# Designing a minibinder for an AlpA family phage regulatory protein

The target is an AlpA family phage regulatory protein from Alphaproteobacteria.

Target sequence: MTRARVLPICPPSALRRAQAAAYCGASAPYFDRMVGEGLLPAPRRLGDGVKVWLRAELDEALAALPADGDGAGGPNPCDRLLG

Starting binder: SIRRTRRQLRDLEKNLNELRRLRKRIRRRKRRLREQGPDPALEELIREDTRAKYRLIAAIRKQSNALWNEVRNDPELAAIYEEFVEPMARKMAQ

Predicted structure:
Amino acid sequence: MTRARVLPICPPSALRRAQAAAYCGASAPYFDRMVGEGLLPAPRRLGDGVKVWLRAELDEALAALPADGDGAGGPNPCDRLLG
Amino acid sequence: SIRRTRRQLRDLEKNLNELRRLRKRIRRRKRRLREQGPDPALEELIREDTRAKYRLIAAIRKQSNALWNEVRNDPELAAIYEEFVEPMARKMAQ
């Protein structure tokens, strides 16, 4: 049994770009833009030019995103302050 | 009531001011890193600040949504809320 076949039961702590984008539910280009805008964390260097994203850091950033708003009463004016 | 809403806005303002200070610190530290080159200790400080920023934003969003839900259907209270937001937006843009 290879290590790769166990990954779906025990999600990896570090994700490469394509995995990190998919984990966030985003295309790779959209993920890159969010990282550049500071909405998602910058990668860490694993070594030899390899960049990875820590899943825990992605989780924290995702939790800071706005919830899907309700239509009643309109959007919260304060949301524009949170970026 | 107006008094309660203003109190809740003062609590929200404290957290927004903290976020403003944290964003400025992150910007200052990133600038320093660019100017001096690689510095693992400074890089870690920036990461710690960035994680704190995400947590603070999540907390502020929860706080502000709760307050907005209480006031959005009362025109007088909603106006007070919106009047709070505009000067805060200018302050945070600095």

All structures and binding outcomes here are predicted by computation, and none has been measured.

## The target's C-terminal region and R45

Round 1 applies Y81I/E82L to the starting binder. Its Y81 hydrogen-bonds to target N76 and rests on P77 and C78, while its E82 lies against P77. Predicted binding is essentially unchanged, so the start remains the working design. Isoleucine only grazes target C78, and leucine still meets P77. New nonpolar contacts elsewhere may offset the lost hydrogen bonds.

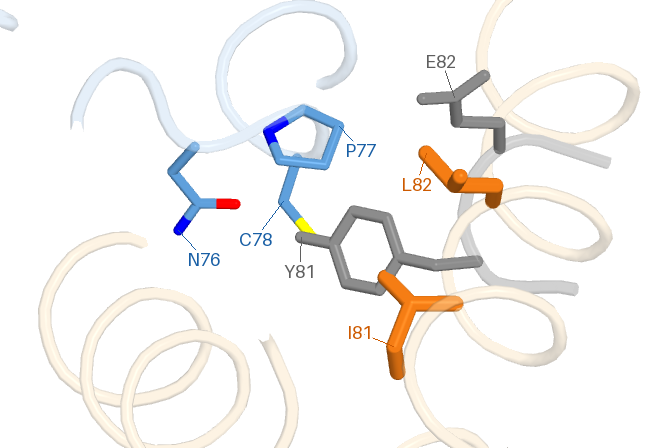
Y81I/E82L beside target N76, P77 and C78, with old side chains in gray, new ones in orange and target residues in blue. The close-ups each come from a single predicted structure, whose polar contacts are dashed; the text goes by what most predictions agree on, which may be fewer bonds.

Round 2 tests E43Q, at a binder glutamate that forms a salt bridge with target R45. The modelled interaction gets weaker, and E43 stays. Glutamine makes no lasting contact with the target. The two side chains are similar in size, so the negative charge probably matters.

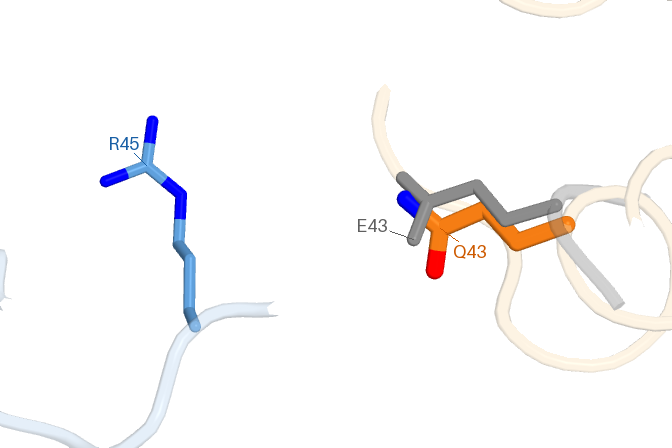
E43Q near target R45.

Round 3 brings R23Y/M92F. Binder R23 hydrogen-bonds to the backbone of target L81 and L82, and binder M92 touches that same L81. This variant ranks better and becomes the working design. Tyrosine keeps only the bond to L81, which phenylalanine also contacts. An aromatic ring may cover the leucine well, but neither mutation is tested alone.

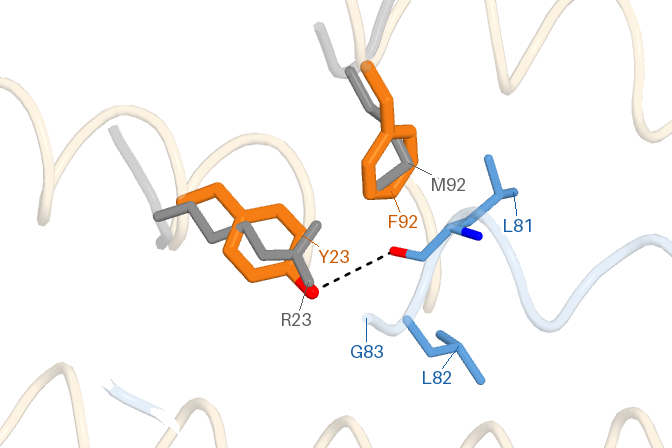
R23Y/M92F with target L81, L82 and G83.

In round 4, R61A shortens a binder arginine that hydrogen-bonds to the target's A64 backbone, lies along L65, P66 and L82, and pairs with D79. Predicted binding is sharply reduced, and R61 is retained. No reliable binding arrangement emerges. Alanine presumably lacks both the reach and the charge to link these parts of the target.

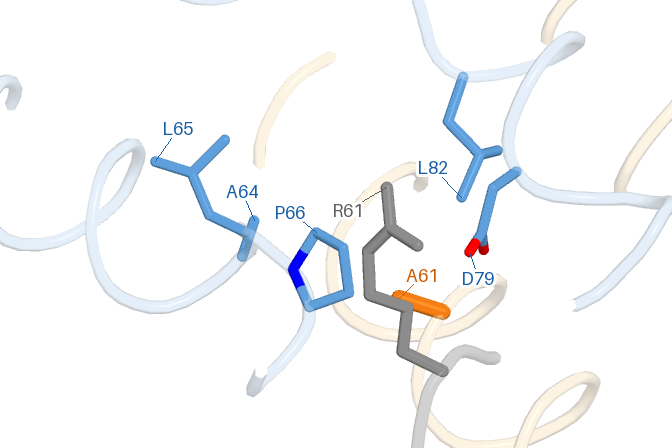
R61A among target A64, L65, P66, D79 and L82.

## In and around the patch at target P41

Round 5 combines R51H/F92W. Binder R51 touches target E57 and forms a salt bridge with E60, but sits near the like-charged R44; binder F92 contacts target L81. The pair ranks about the same and is set aside. Histidine meets target P41 and E57 and hydrogen-bonds to E60, while tryptophan stays on L81. The salt bridge appears replaceable in this combination.

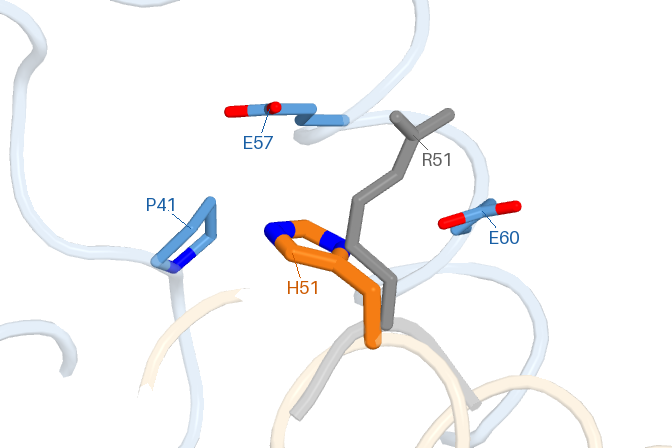
R51H beside target P41, E57 and E60.

Round 6 makes Y54V. The binder's tyrosine nestles among target L39, P41, E60, A61 and A64 and hydrogen-bonds to the G38 backbone. The variant is expected to be a much weaker binder and is dropped. Its position on the target cannot be modelled with confidence, likely because valine is too short to fill this largely nonpolar patch.

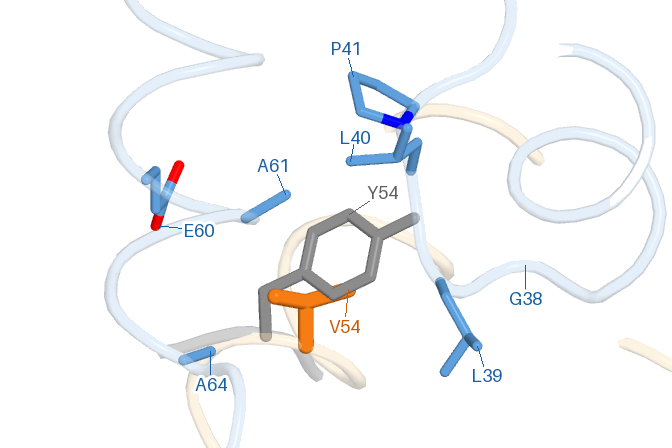
Y54V with target G38 to P41, E60, A61 and A64.

Round 7 changes the same tyrosine with Y54F, removing the hydroxyl available for the bond to target G38. Predicted binding is improved, and F54 joins the working design. The ring keeps its other contacts and adds target L40, although binder E44 loses its salt bridge to target R44. Seating a nonpolar ring here seems to be worth more than the hydrogen bond.

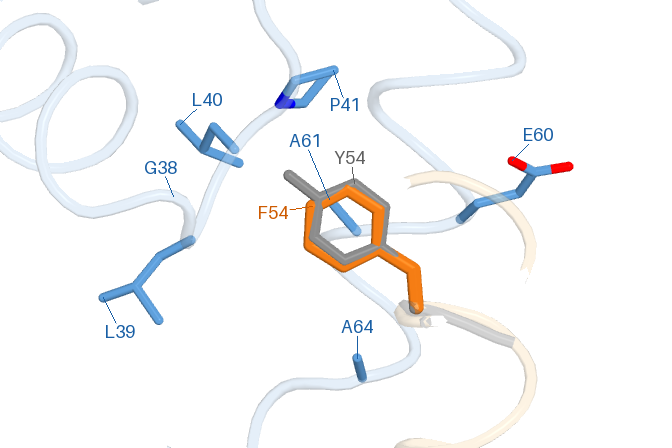
Y54F against target G38 to P41, E60, A61 and A64.

Round 8 moves to the binder's third helix with F84L, where the phenylalanine only brushes target C78. The ranking hardly moves, and F84 remains. Leucine has no persistent target contact, suggesting that the original one contributes little.

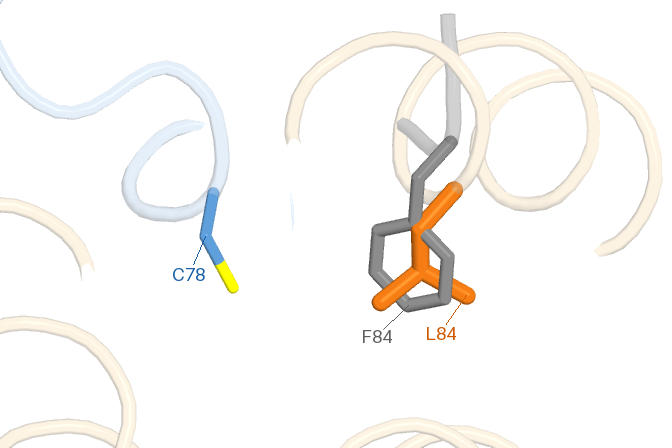
F84L near target C78.

Round 9 introduces R47I/K53L/F54L/E82L. Binder R47 hydrogen-bonds to the backbone of target A42 and P43, lies against R44 and pairs with E57. Binder K53 bonds to the target's G38 backbone, F54 fills the nonpolar patch, and E82 skims target P77. The set is far inferior by the score and is discarded. No dependable complex is predicted. Losing the ring and the polar contacts could each contribute.

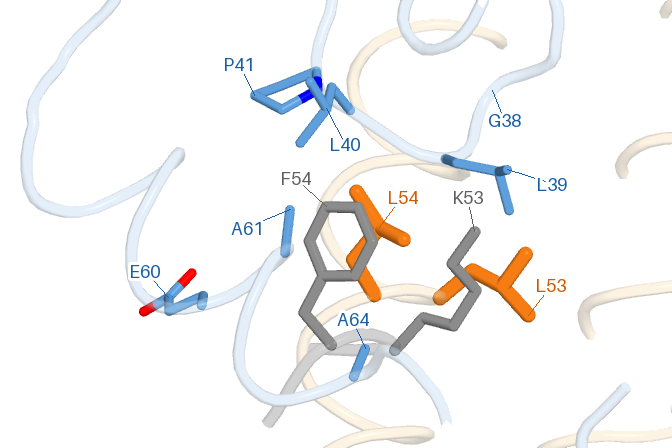
F54L and K53L with target G38 to P41, E60, A61 and A64.

Round 10 tries R51H/F54M/S64G/N65H. Binder R51 pairs with target E60, and F54 occupies the patch. Binder S64 and N65 both hydrogen-bond to target N76, with the serine also touching C78. The modelled interaction gets much weaker, leaving the working design as it is. The binder's placement becomes uncertain. Ring loss, disturbed bonds to N76 and glycine's tendency to loosen helices are all plausible causes.

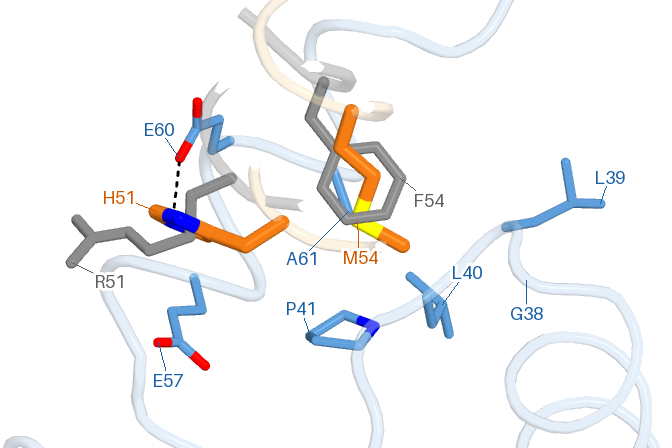
F54M and R51H with target G38 to P41, E57, E60 and A61.

In round 11, F54R alone replaces the binder ring lying on target L39, L40, P41, E60, A61 and A64. It ranks far worse and is not adopted. Arginine hydrogen-bonds to the target's G38 backbone but loses L40, E60 and A64. A flexible, charged chain apparently covers this surface poorly, even with new salt bridges forming nearby.

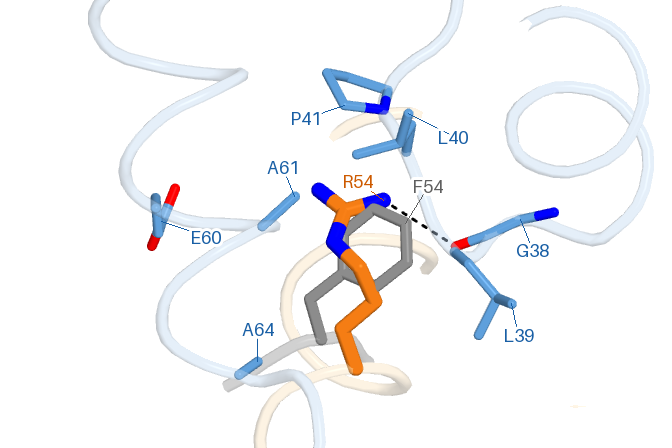
F54R among target G38 to P41, E60, A61 and A64.

## The target's tail and the binder's outer positions

Round 12 applies Y23R/R31M/P40E/I60L. Binder Y23 bonds to the backbone of target L81, and binder I60 touches target L82; R31 and P40 have no stable target partners. The result is superior by the score, and the whole set carries forward. The restored arginine again bonds to both target leucines, L60 keeps the L82 contact, and M31 and E40 stay off the interface. The regained bond may help, as might changes in helix stability, but the effects cannot be separated.

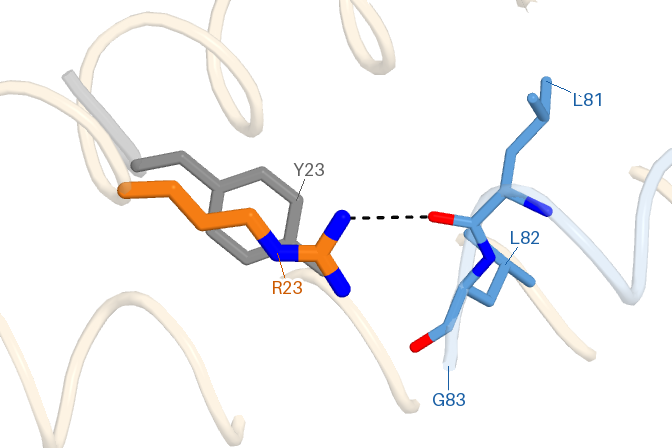
Y23R beside target L81, L82 and G83.

Round 13 tests R72M/I80M, at binder positions that currently make no regular target contact. Predicted binding is about the same, and neither mutation is kept. M72 reaches target G73 while M80 remains unengaged, so this small added contact seems to count for little.

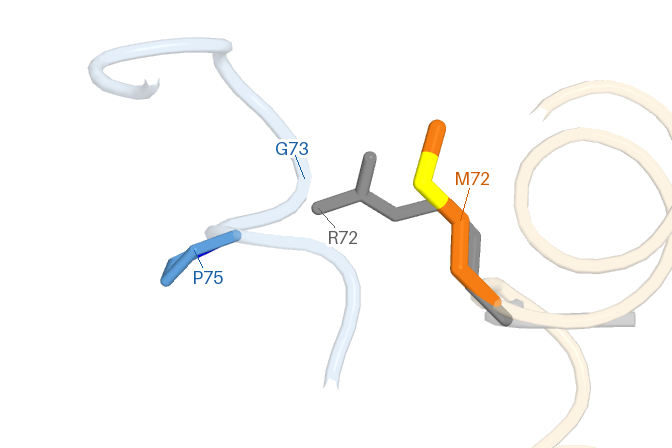
R72M near target G73 and P75.

Round 14 makes D11E, at a binder aspartate away from the interface. The variant ranks level with the working design, which stands. Glutamate keeps the charge and likewise finds no target partner, which probably explains the result.

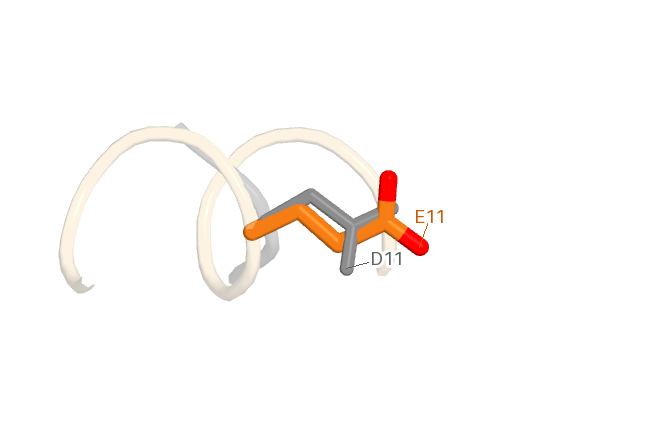
D11E, with no target residue close enough to draw.

## Binder position 54, the first helix and the contacts with target E60

Round 15 pairs R23K/F54R. Binder R23 holds the backbone of target L81 and L82, and F54 sits in the nonpolar patch. Predicted binding is greatly reduced, and both original residues stay. Lysine bonds only to target L81, while R54 bonds to target G38 and touches just L39 and A61. Given round 11, F54R could account for the drop, leaving the effect of lysine unclear.

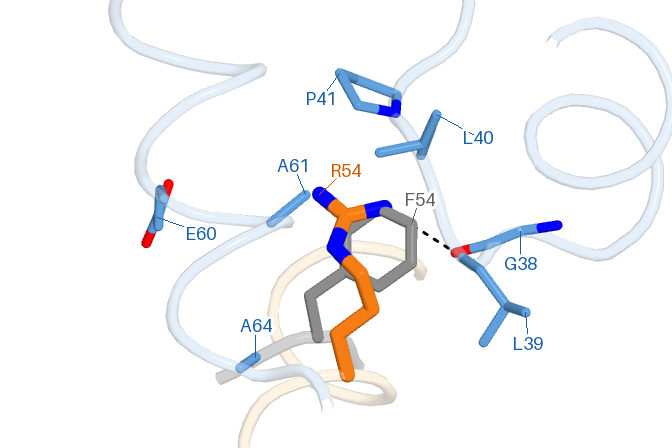
F54R with target G38 to P41, E60, A61 and A64.

Round 16 uses F54M/E82Q, changing the binder's ring in the patch and a glutamate that grazes target P77. This is expected to be a far weaker binder and is left behind. Methionine retains target L39, L40 and A61 but loses P41, E60 and A64; glutamine still grazes P77. The lost coverage is the likelier cause, suggesting that a nonpolar chain needs the right shape too.

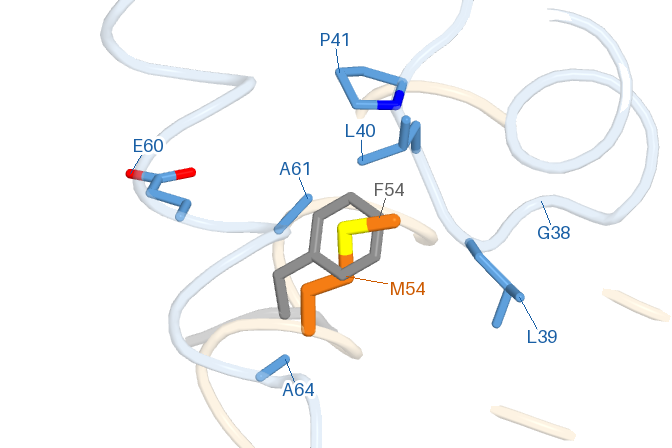
F54M against target G38 to P41, E60, A61 and A64.

Round 17 examines N15D/F54Y. Binder N15 has no settled target contact, whereas F54 spans the patch. The pair ranks worse and is not carried forward. D15 stays unengaged, and tyrosine keeps most of the packing while hydrogen-bonding to the backbone of target G38 and L40. As round 7 suggests, these bonds may not repay the cost of taking the hydroxyl out of water, though N15D could contribute.

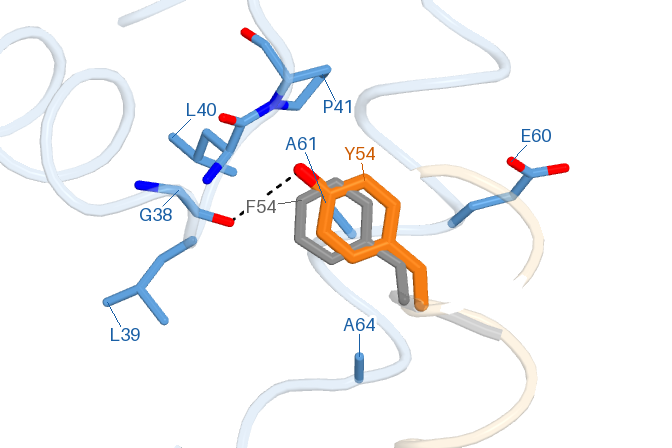
F54Y among target G38 to P41, E60, A61 and A64.

Round 18 makes R10K, at a binder arginine with no sustained target contact. Predicted binding is effectively unchanged, and R10 remains. Lysine also stays clear of the target, presumably serving equally well as a surface charge.

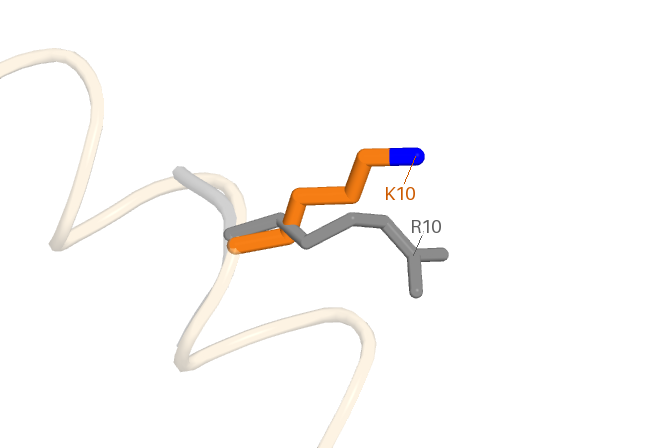
R10K, with no target residue near enough to show.

Round 19 combines R51Q/A89K. Binder R51 touches target E57 and pairs with E60 close to R44, while binder A89 only skims target R80 and L81. The modelled interaction gets stronger, and both mutations are kept. Glutamine hydrogen-bonds to target E60 and the E57 backbone, and lysine lies against target L81. Relief of repulsion from R44 and added packing may help, although neutral histidine at 51 brought no gain alongside F92W, and neither mutation here is isolated.

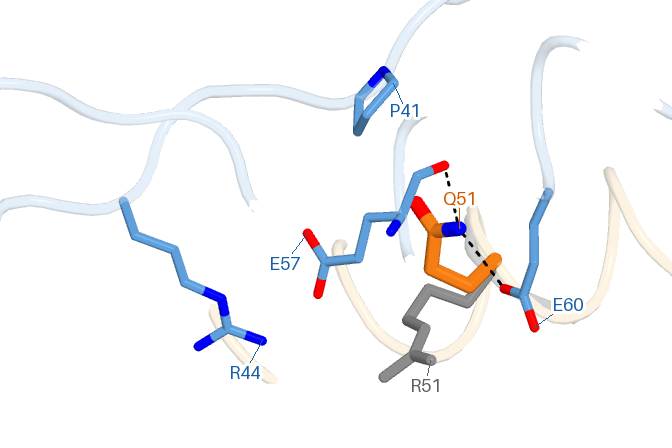
R51Q with target P41, R44, E57 and E60.

## What the target wants from a binder

The design from round 19 is the best overall and ranks far better than the start, with a confidently predicted interface. It carries R31M/P40E/R51Q/Y54F/I60L/A89K/M92F.

Final binder: SIRRTRRQLRDLEKNLNELRRLRKRIRRRKMRLREQGPDEALEELIREDTQAKFRLIAALRKQSNALWNEVRNDPELAAIYEEFVEPMKRKFAQ

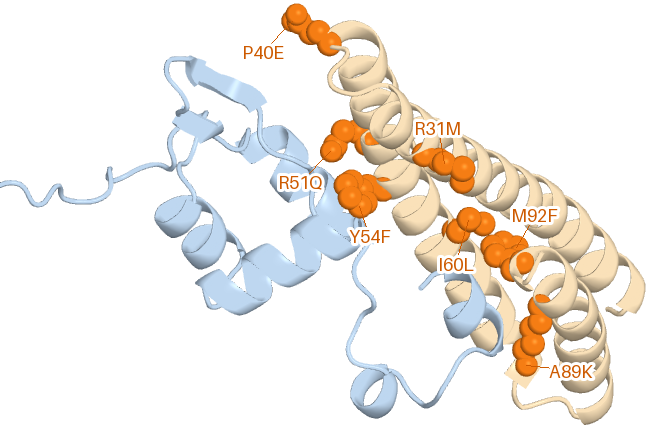
The final complex, with the target in pale blue, the binder in pale orange and side chains that differ from the start as orange spheres.

The predictions favor phenylalanine at binder position 54, covering target L39, L40, P41, E60, A61 and A64, with tyrosine second. They also favor the long, positive R61, which links target A64, L65, P66, D79 and L82, and a negative charge at binder 43 opposite target R45.

Other preferences are less certain because they rest on combined mutations or modelled contacts. Binder R47 and Q51 supply hydrogen bonds near target P43 and E60, and binder S64 and N65 bond to target N76. The leucines of the target's tail take backbone hydrogen bonds from binder R23 and nonpolar packing from L16, L60, F92 and the stem of K89.

The predictions argue against small, flexible or charged residues at binder 54, against cutting back R61, and against neutralizing E43. Conservative swaps away from the interface make little difference, and an extra hydrogen bond need not improve a design.